# Nanobody substitutions against a phage gp6-like head-tail connector protein

The starting design is a 122-residue nanobody (VHH), modelled against a largely helical patch of a phage gp6-like head-tail connector protein from Eubacteriales.

Target sequence: MEKLLENVKAELGITINDELIDKNITLKINAVKGYLENGGAKIDINNISGETLSCIAIGVNDLLNNKAGETKFSPAFNMLAMQICRR

Starting binder: QVQLVESGGGSVQAGGSLRLSCAASGSDISDLLMGWYRQAPGKQRELVAAILTDGSIDYADFVKGRFTISRDNAKNTVYLQMNSLKPEDTAVYYCKAVLRRRGRPYDSYLYWGQGTQVTVSS

This is the structural model for those sequences.
Amino acid sequence: MEKLLENVKAELGITINDELIDKNITLKINAVKGYLENGGAKIDINNISGETLSCIAIGVNDLLNNKAGETKFSPAFNMLAMQICRR
Amino acid sequence: QVQLVESGGGSVQAGGSLRLSCAASGSDISDLLMGWYRQAPGKQRELVAAILTDGSIDYADFVKGRFTISRDNAKNTVYLQMNSLKPEDTAVYYCKAVLRRRGRPYDSYLYWGQGTQVTVSS
Repeated sequence: MEKLLENVKAELGITINDELIDKNITLKINAVKGYLENGGAKIDINNISGETLSCIAIGVNDLLNNKAGETKFSPAFNMLAMQICRR
Repeated sequence: QVQLVESGGGSVQAGGSLRLSCAASGSDISDLLMGWYRQAPGKQRELVAAILTDGSIDYADFVKGRFTISRDNAKNTVYLQMNSLKPEDTAVYYCKAVLRRRGRPYDSYLYWGQGTQVTVSS
């Protein structure tokens, strides 16, 4: 998780180190990962492909821009998610 | 600009309870990541409890069910209910808020209250 958090922050250009910010991003990472796994994705957090990392980062960005109680994923996320969820 | 004002600190005997309040102004607390920190003399400031924008809560391991963080959006206030207080809980308690700036680059603004003293006597 720590390595995934760092890679997602790097993908999103988030350079600040703050305990509350990192907890919130981790919450969003887990939400996106769960969404993808429910869709059929097999995700090994110790061996994440560049496509899977990009998909997670886009999904996290989408959730960070949503208002409370709102879940809206971008077309870019949906396209990558469909590819990742294939067997 | 977000401003945070803590209150509710004081002196209490071991085993007692206190309730801390953090009144926020300048932003709705539903848009903030908020938490309570504490700093004992000679120690680094440490996280006690956090409440995230979706309402999820995280506690430090040393809390062990003794403290409860909550918020009241109508009063724009975050609370820390502290029960079963120990002398080791003696510290200045700070409220922290993080306001996420939307857009690019992804920036955040960090705000701290001035702190409220909690003293627990054996």

Numbering is sequential along each chain, without an antibody scheme. The structures and outcomes here are computed predictions, not laboratory measurements.

Binder L33 (CDR1), L47 (framework) and L52 (CDR2) lie along the target helix running from E19 to K28, as does V98 (CDR3). Binder D58 and K96 form salt bridges with target K23 and D18, respectively. The rest of CDR3 reaches target loop residues I14 and I16 and helical residues N61, L64 and N65. Each variant is compared with the parent, the best design so far.

## Y106→W/L110→P

Binding with Y106→W/L110→P is predicted to worsen. In CDR3, tryptophan keeps target I14 and reaches L64, but loses tyrosine's hydrogen bond to target N61. Proline gives up target I16, and binder R100 and R102 lose contacts with target L64 and N65, suggesting a shifted loop.

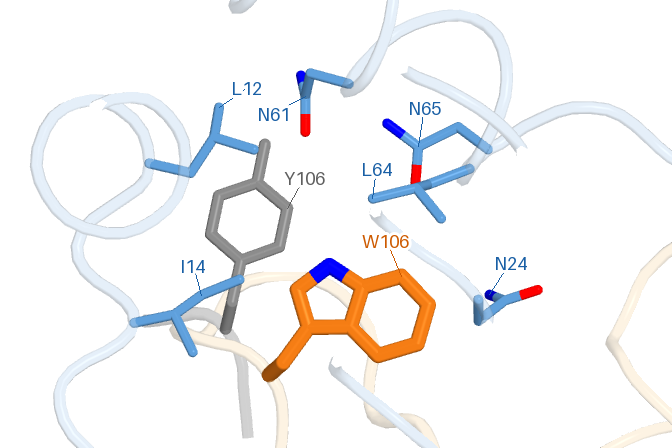
Y106→W near target I14, N61 and L64, with the old side chain gray, the new one orange and target residues blue. Only one of the repeated predictions is pictured each time, with dashes for its possible hydrogen bonds; the text goes by what most predictions agree on, which may be fewer bonds.

## L33→F/V98→T

Should the binder carry L33→F/V98→T, its predicted affinity falls sharply. Both original residues cover target L20 and I21, and the variant has no reliable placement. Either the larger ring or threonine's hydroxyl could disturb this hydrophobic patch.

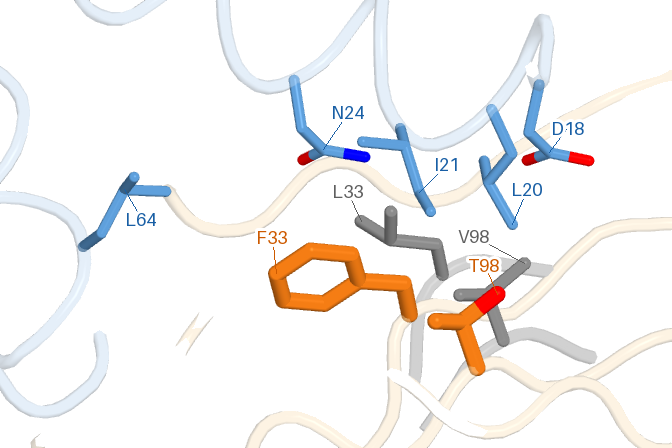
L33→F/V98→T beside target L20, I21 and N24.

## L33→I/D58→E

L33→I/D58→E is flagged for a predicted affinity loss. Isoleucine, which branches closer to the backbone, keeps target L20 and N24 but misses I21. In CDR2, glutamate loses the salt bridge to target K23 despite keeping the charge, so side-chain length may matter.

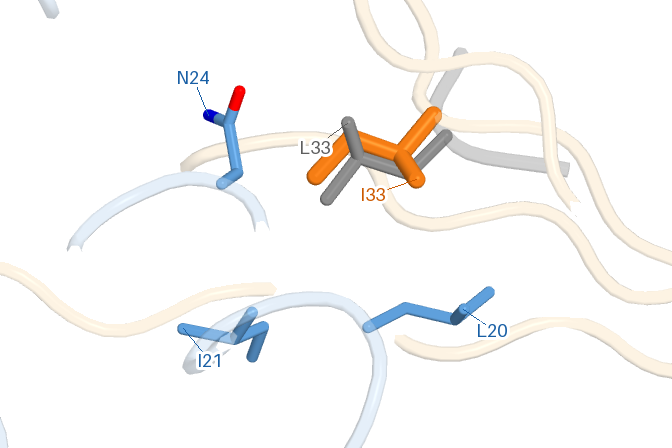
L33→I beside target L20, I21 and N24.

## G35→I/Y106→T

The modelled interaction with the G35→I/Y106→T variant suffers badly, and its pose is uncertain. Binder G35 in CDR1 sits just off target L20, perhaps leaving no room for isoleucine. Threonine also lacks the ring that spans target I14 and N61.

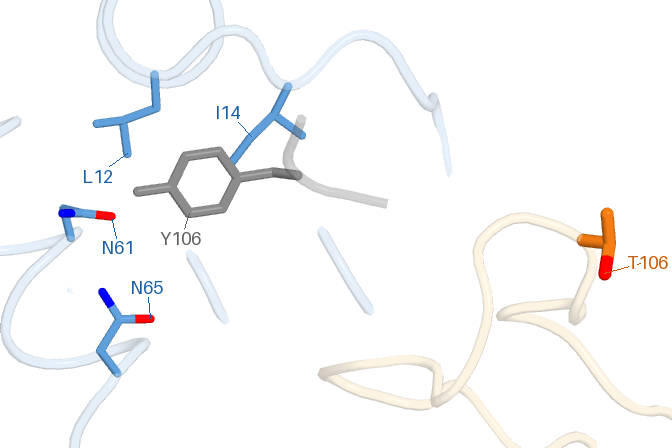
Y106→T near target I14 and N61, with the variant overlaid on the parent's pose.

## V98→Y/R100→S

Binding with V98→Y/R100→S is expected to weaken. Tyrosine keeps target I21 but loses L20, while serine gives up arginine's packing against target L64 and hydrogen bond to N65. New hydrogen bonds from binder T53 to target N24 and K28 apparently do not compensate.

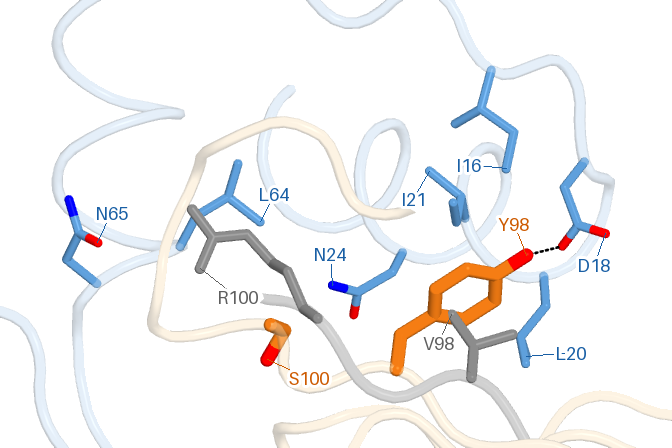
V98→Y/R100→S among target L20, I21, L64 and N65.

## L52→R/L110→F

With L52→R/L110→F, predicted affinity falls. The model cannot place this variant with confidence, so its contacts are unknown. The parent's leucines rest against target K23 and L27 (binder L52) and I16 (binder L110), and arginine beside K23 may be repelled.

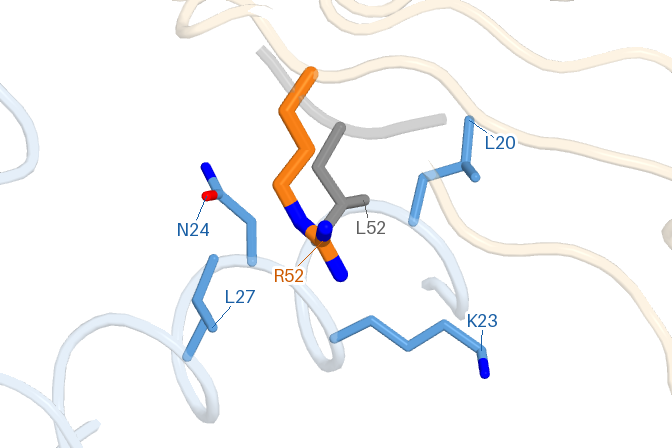
L52→R beside target K23, N24 and L27.

## L33→S/L110→K

L33→S/L110→K registers as a predicted loss of affinity. Serine only grazes target L20 and N24 and leaves I21. Lysine trades target I16 for a salt bridge with D18, which seems not to repay the lost hydrophobic contact.

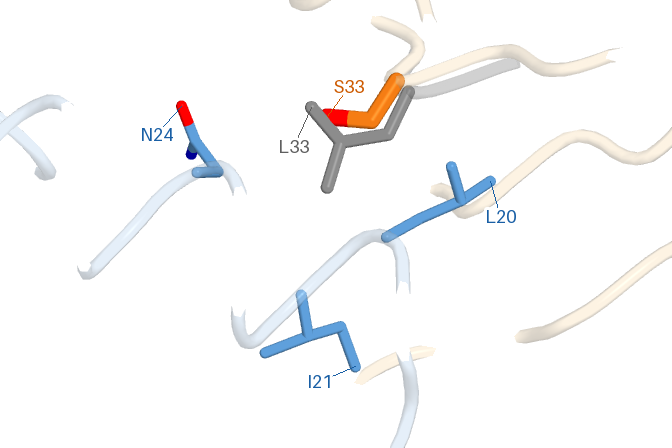
L33→S beside target L20, I21 and N24.

## R100→W/R104→S

The modelled interaction with the R100→W/R104→S variant is essentially unaffected. Tryptophan keeps target L64 and adds I14 and I21, while the hydrogen bonds from binder positions 100 and 102 to target N65 disappear. These changes may cancel out. Neither residue at binder position 104 makes lasting contact.

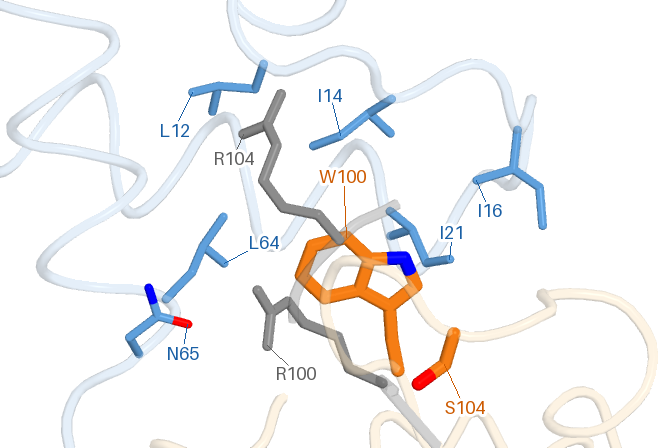
R100→W/R104→S with target I14, I21, L64 and N65.

## L33→Q/L110→N

Binding with L33→Q/L110→N is predicted to worsen greatly, and no dependable pose emerges. Polar amides replace the leucines covering target L20, I21 and I16, and are probably poor partners for those nonpolar side chains.

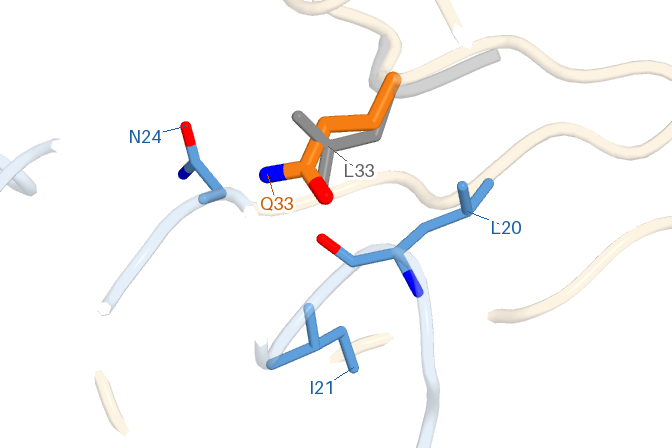
L33→Q near target L20, I21 and N24, with the variant overlaid on the parent's pose.

## Y106→D/L110→Y

Should the binder carry Y106→D/L110→Y, its predicted affinity holds about steady. Aspartate leaves target N61 but hydrogen-bonds to T15 and the backbone of T15 and I16. Tyrosine at 110 keeps target I16 and adds D18 and I21. This looks like a comparable alternative grip, and the parent stays.

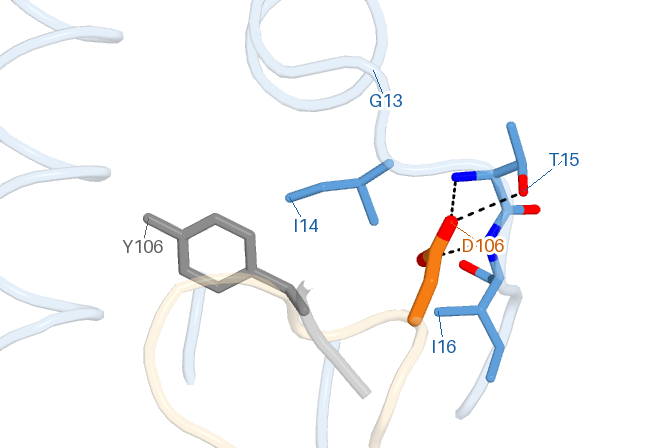
Y106→D beside target I14, T15 and I16, with the parent overlaid on the new pose.

## G35→D/S56→A

G35→D/S56→A is flagged for a large predicted affinity loss, with its placement unresolved. Binder S56 in CDR2 only brushes target L27. Aspartate is the likelier cause, since it adds bulk and charge beside target L20.

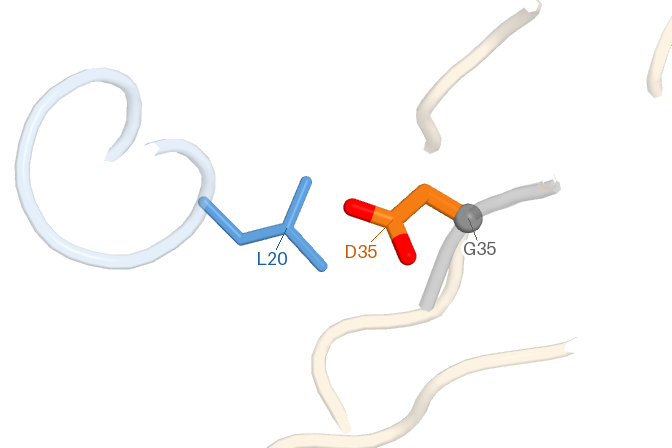
G35→D near target L20, with the variant overlaid on the parent's pose.

## L33→F/I57→T

The modelled interaction with the L33→F/I57→T variant benefits. Phenylalanine keeps target L20, I21 and N24 and extends to L64, while binder position 57 stays out of steady contact. Binder Y37 now meets target L20, and binder L52 and T53 engage target N24. The ring plausibly fills the site better, which casts suspicion on V98→T in the earlier pairing. Both substitutions enter the parent.

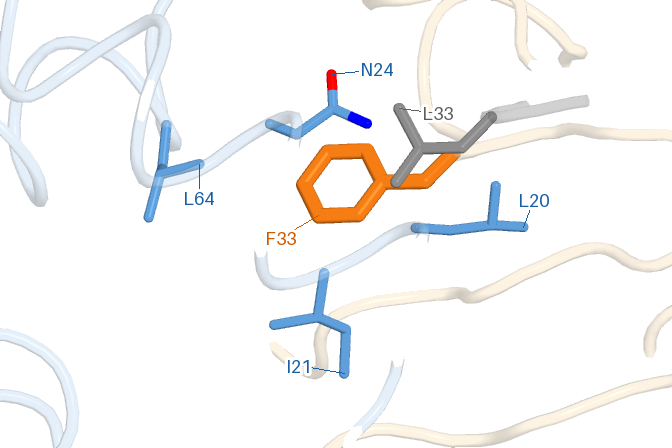
L33→F among target L20, I21, N24 and L64.

## G35→F/L52→S

Binding with G35→F/L52→S is expected to weaken severely, and the model settles on no trustworthy pose. Crowding at target L20 would fit all the replacements of binder G35, though none is tested alone. Serine also removes the leucine lying across target K23, N24 and L27.

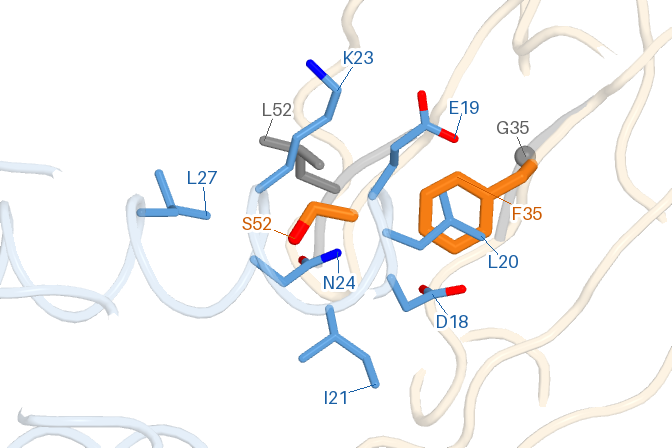
G35→F/L52→S near target L20, K23, N24 and L27, with the variant overlaid on the parent's pose.

## T53→S/R100→L

With T53→S/R100→L, predicted affinity rises. In CDR2, serine keeps threonine's hydrogen bonds to target N24 and K28 and adds a side-chain bond to N24. Leucine at 100 moves from target L64 to I21, a suitable nonpolar partner, and binder P105 and Y106 reach target G13 and L12. Either substitution may be responsible, and both are carried forward.

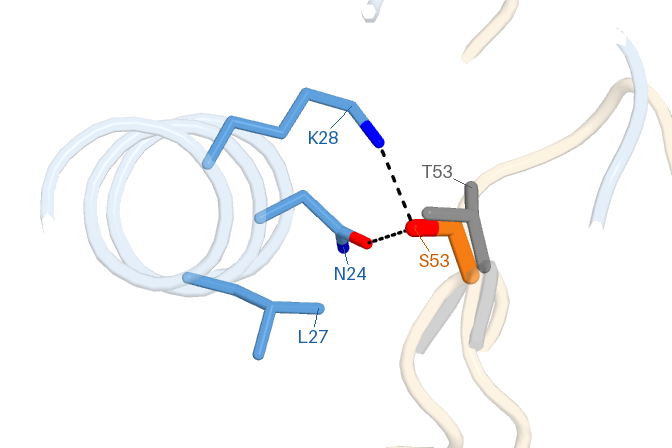
T53→S beside target N24, L27 and K28.

## R102→K/P105→G

R102→K/P105→G registers as a predicted affinity gain. In CDR3, lysine hydrogen-bonds to target N61, where arginine rested against N65. Glycine only skims target L12 and G13, but removing proline's constraint may help the loop settle. The pair joins the parent.

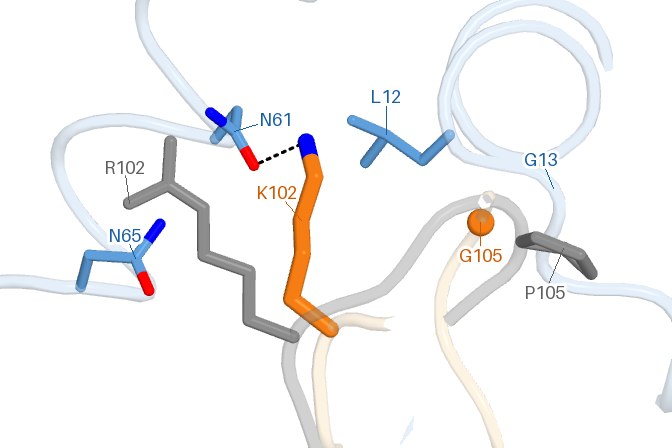
R102→K/P105→G near target L12, G13, N61 and N65.

## F33→N/K102→R

The modelled interaction with the F33→N/K102→R variant suffers. Asparagine hydrogen-bonds to target N24 but abandons L20 and I21, and arginine loses the bond to target N61. Binder S53 and D54 also lose contacts with target N24, K28 and L27, suggesting that the ring helps seat CDR2.

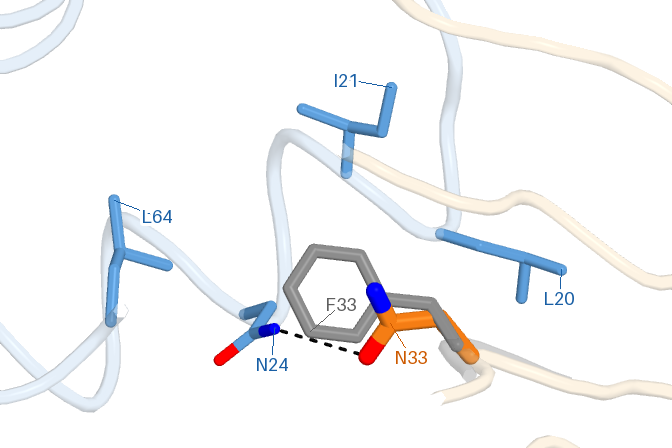
F33→N beside target L20, I21 and N24.

## D54→V/V98→T

Binding with D54→V/V98→T is predicted to worsen greatly. Valine in CDR2 nearly loses the contact that aspartate makes with target L27. Threonine keeps target I21 and hydrogen-bonds to D18, but leaves L20. Both V98→T variants fare badly, suggesting that this position prefers a nonpolar residue.

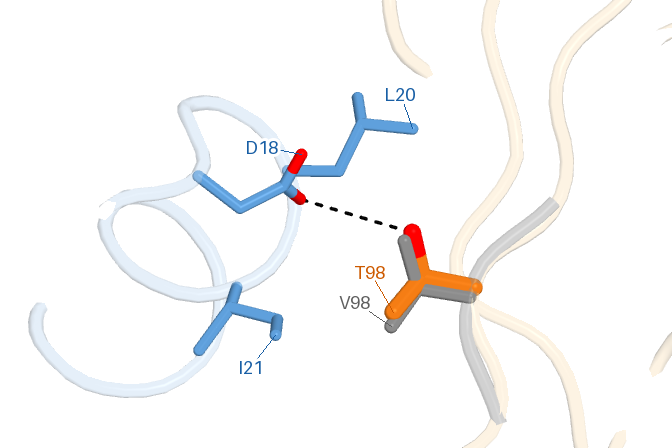
V98→T beside target D18, L20 and I21.

## S53→V/D58→G

Should the binder carry S53→V/D58→G, its predicted affinity falls. Valine keeps the backbone hydrogen bond to target N24 but has no hydroxyl for N24 and K28. Glycine removes the salt bridge with target K23, which also loses contact with binder L47.

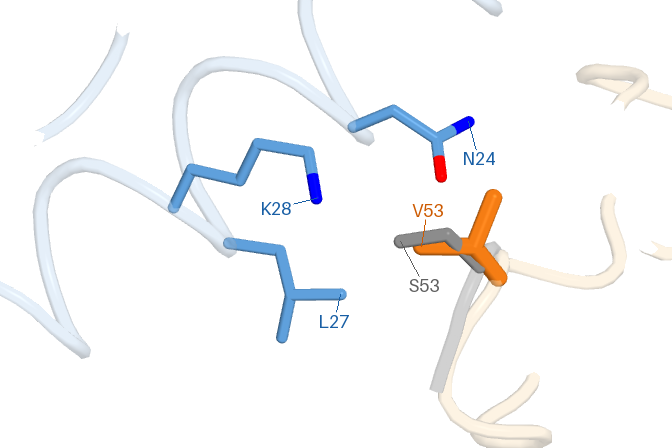
S53→V beside target N24, L27 and K28.

## D58→S/L110→Y

D58→S/L110→Y is flagged for a predicted affinity loss. Serine reduces the salt bridge with target K23 to a hydrogen bond. Tyrosine here meets target D18 instead of I16, unlike in its pairing with Y106→D. Binder Y106 and S108 also lose contacts with target L12, N61 and I16, so CDR3 may be displaced.

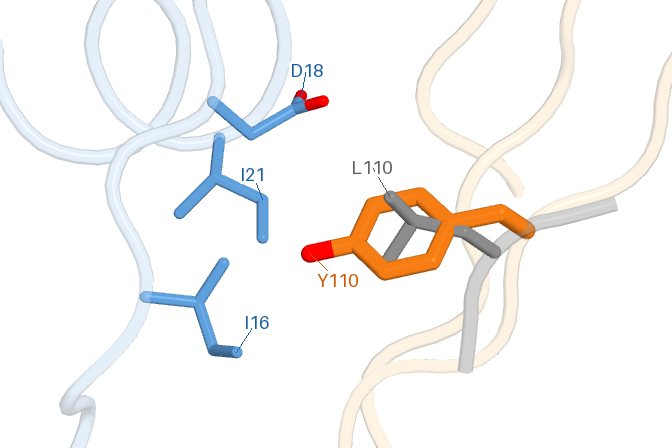
L110→Y beside target I16, D18 and I21.

## The resulting design

The best design overall carries L33→F/T53→S/I57→T/R100→L/R102→K/P105→G. It is predicted to bind far better than the starting design, and its interface is modelled with confidence.

Final binder: QVQLVESGGGSVQAGGSLRLSCAASGSDISDLFMGWYRQAPGKQRELVAAILSDGSTDYADFVKGRFTISRDNAKNTVYLQMNSLKPEDTAVYYCKAVLLRKGRGYDSYLYWGQGTQVTVSS

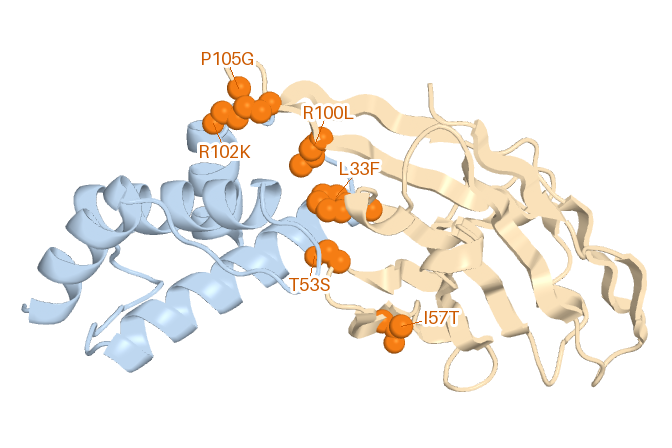
The whole complex, with the target pale blue, the binder pale orange and side chains that differ from the start as orange spheres.

## What this target wants

Substitutions come in pairs, so preferences at single positions are inferences. The predictions favor a hydrophobic center over target L20 and I21: phenylalanine at binder position 33, valine at 98 and leucine at 100, with glycine leaving room at 35.

Along the same helix, they favor binder L52 against target K23, N24 and L27, and a small hydroxyl side chain at 53 for target N24 and K28. Binder D58 and K96 supply opposite charges for target K23 and D18, although K96 is never varied.

In CDR3, they favor binder K102 hydrogen-bonding to target N61, with glycine at 105. Binder Y106 links target L12 and I14 to N61, L64 and N65, while binder L110 covers target I16. Y106→D/L110→Y is a comparable option in the starting design.

The predictions disfavor polar residues at binder positions 33 and 98, added bulk at 35, and replacing L52 or D58. Variants that trade contact with target L20, I21 or I16 for a new hydrogen bond or salt bridge tend to lose predicted affinity.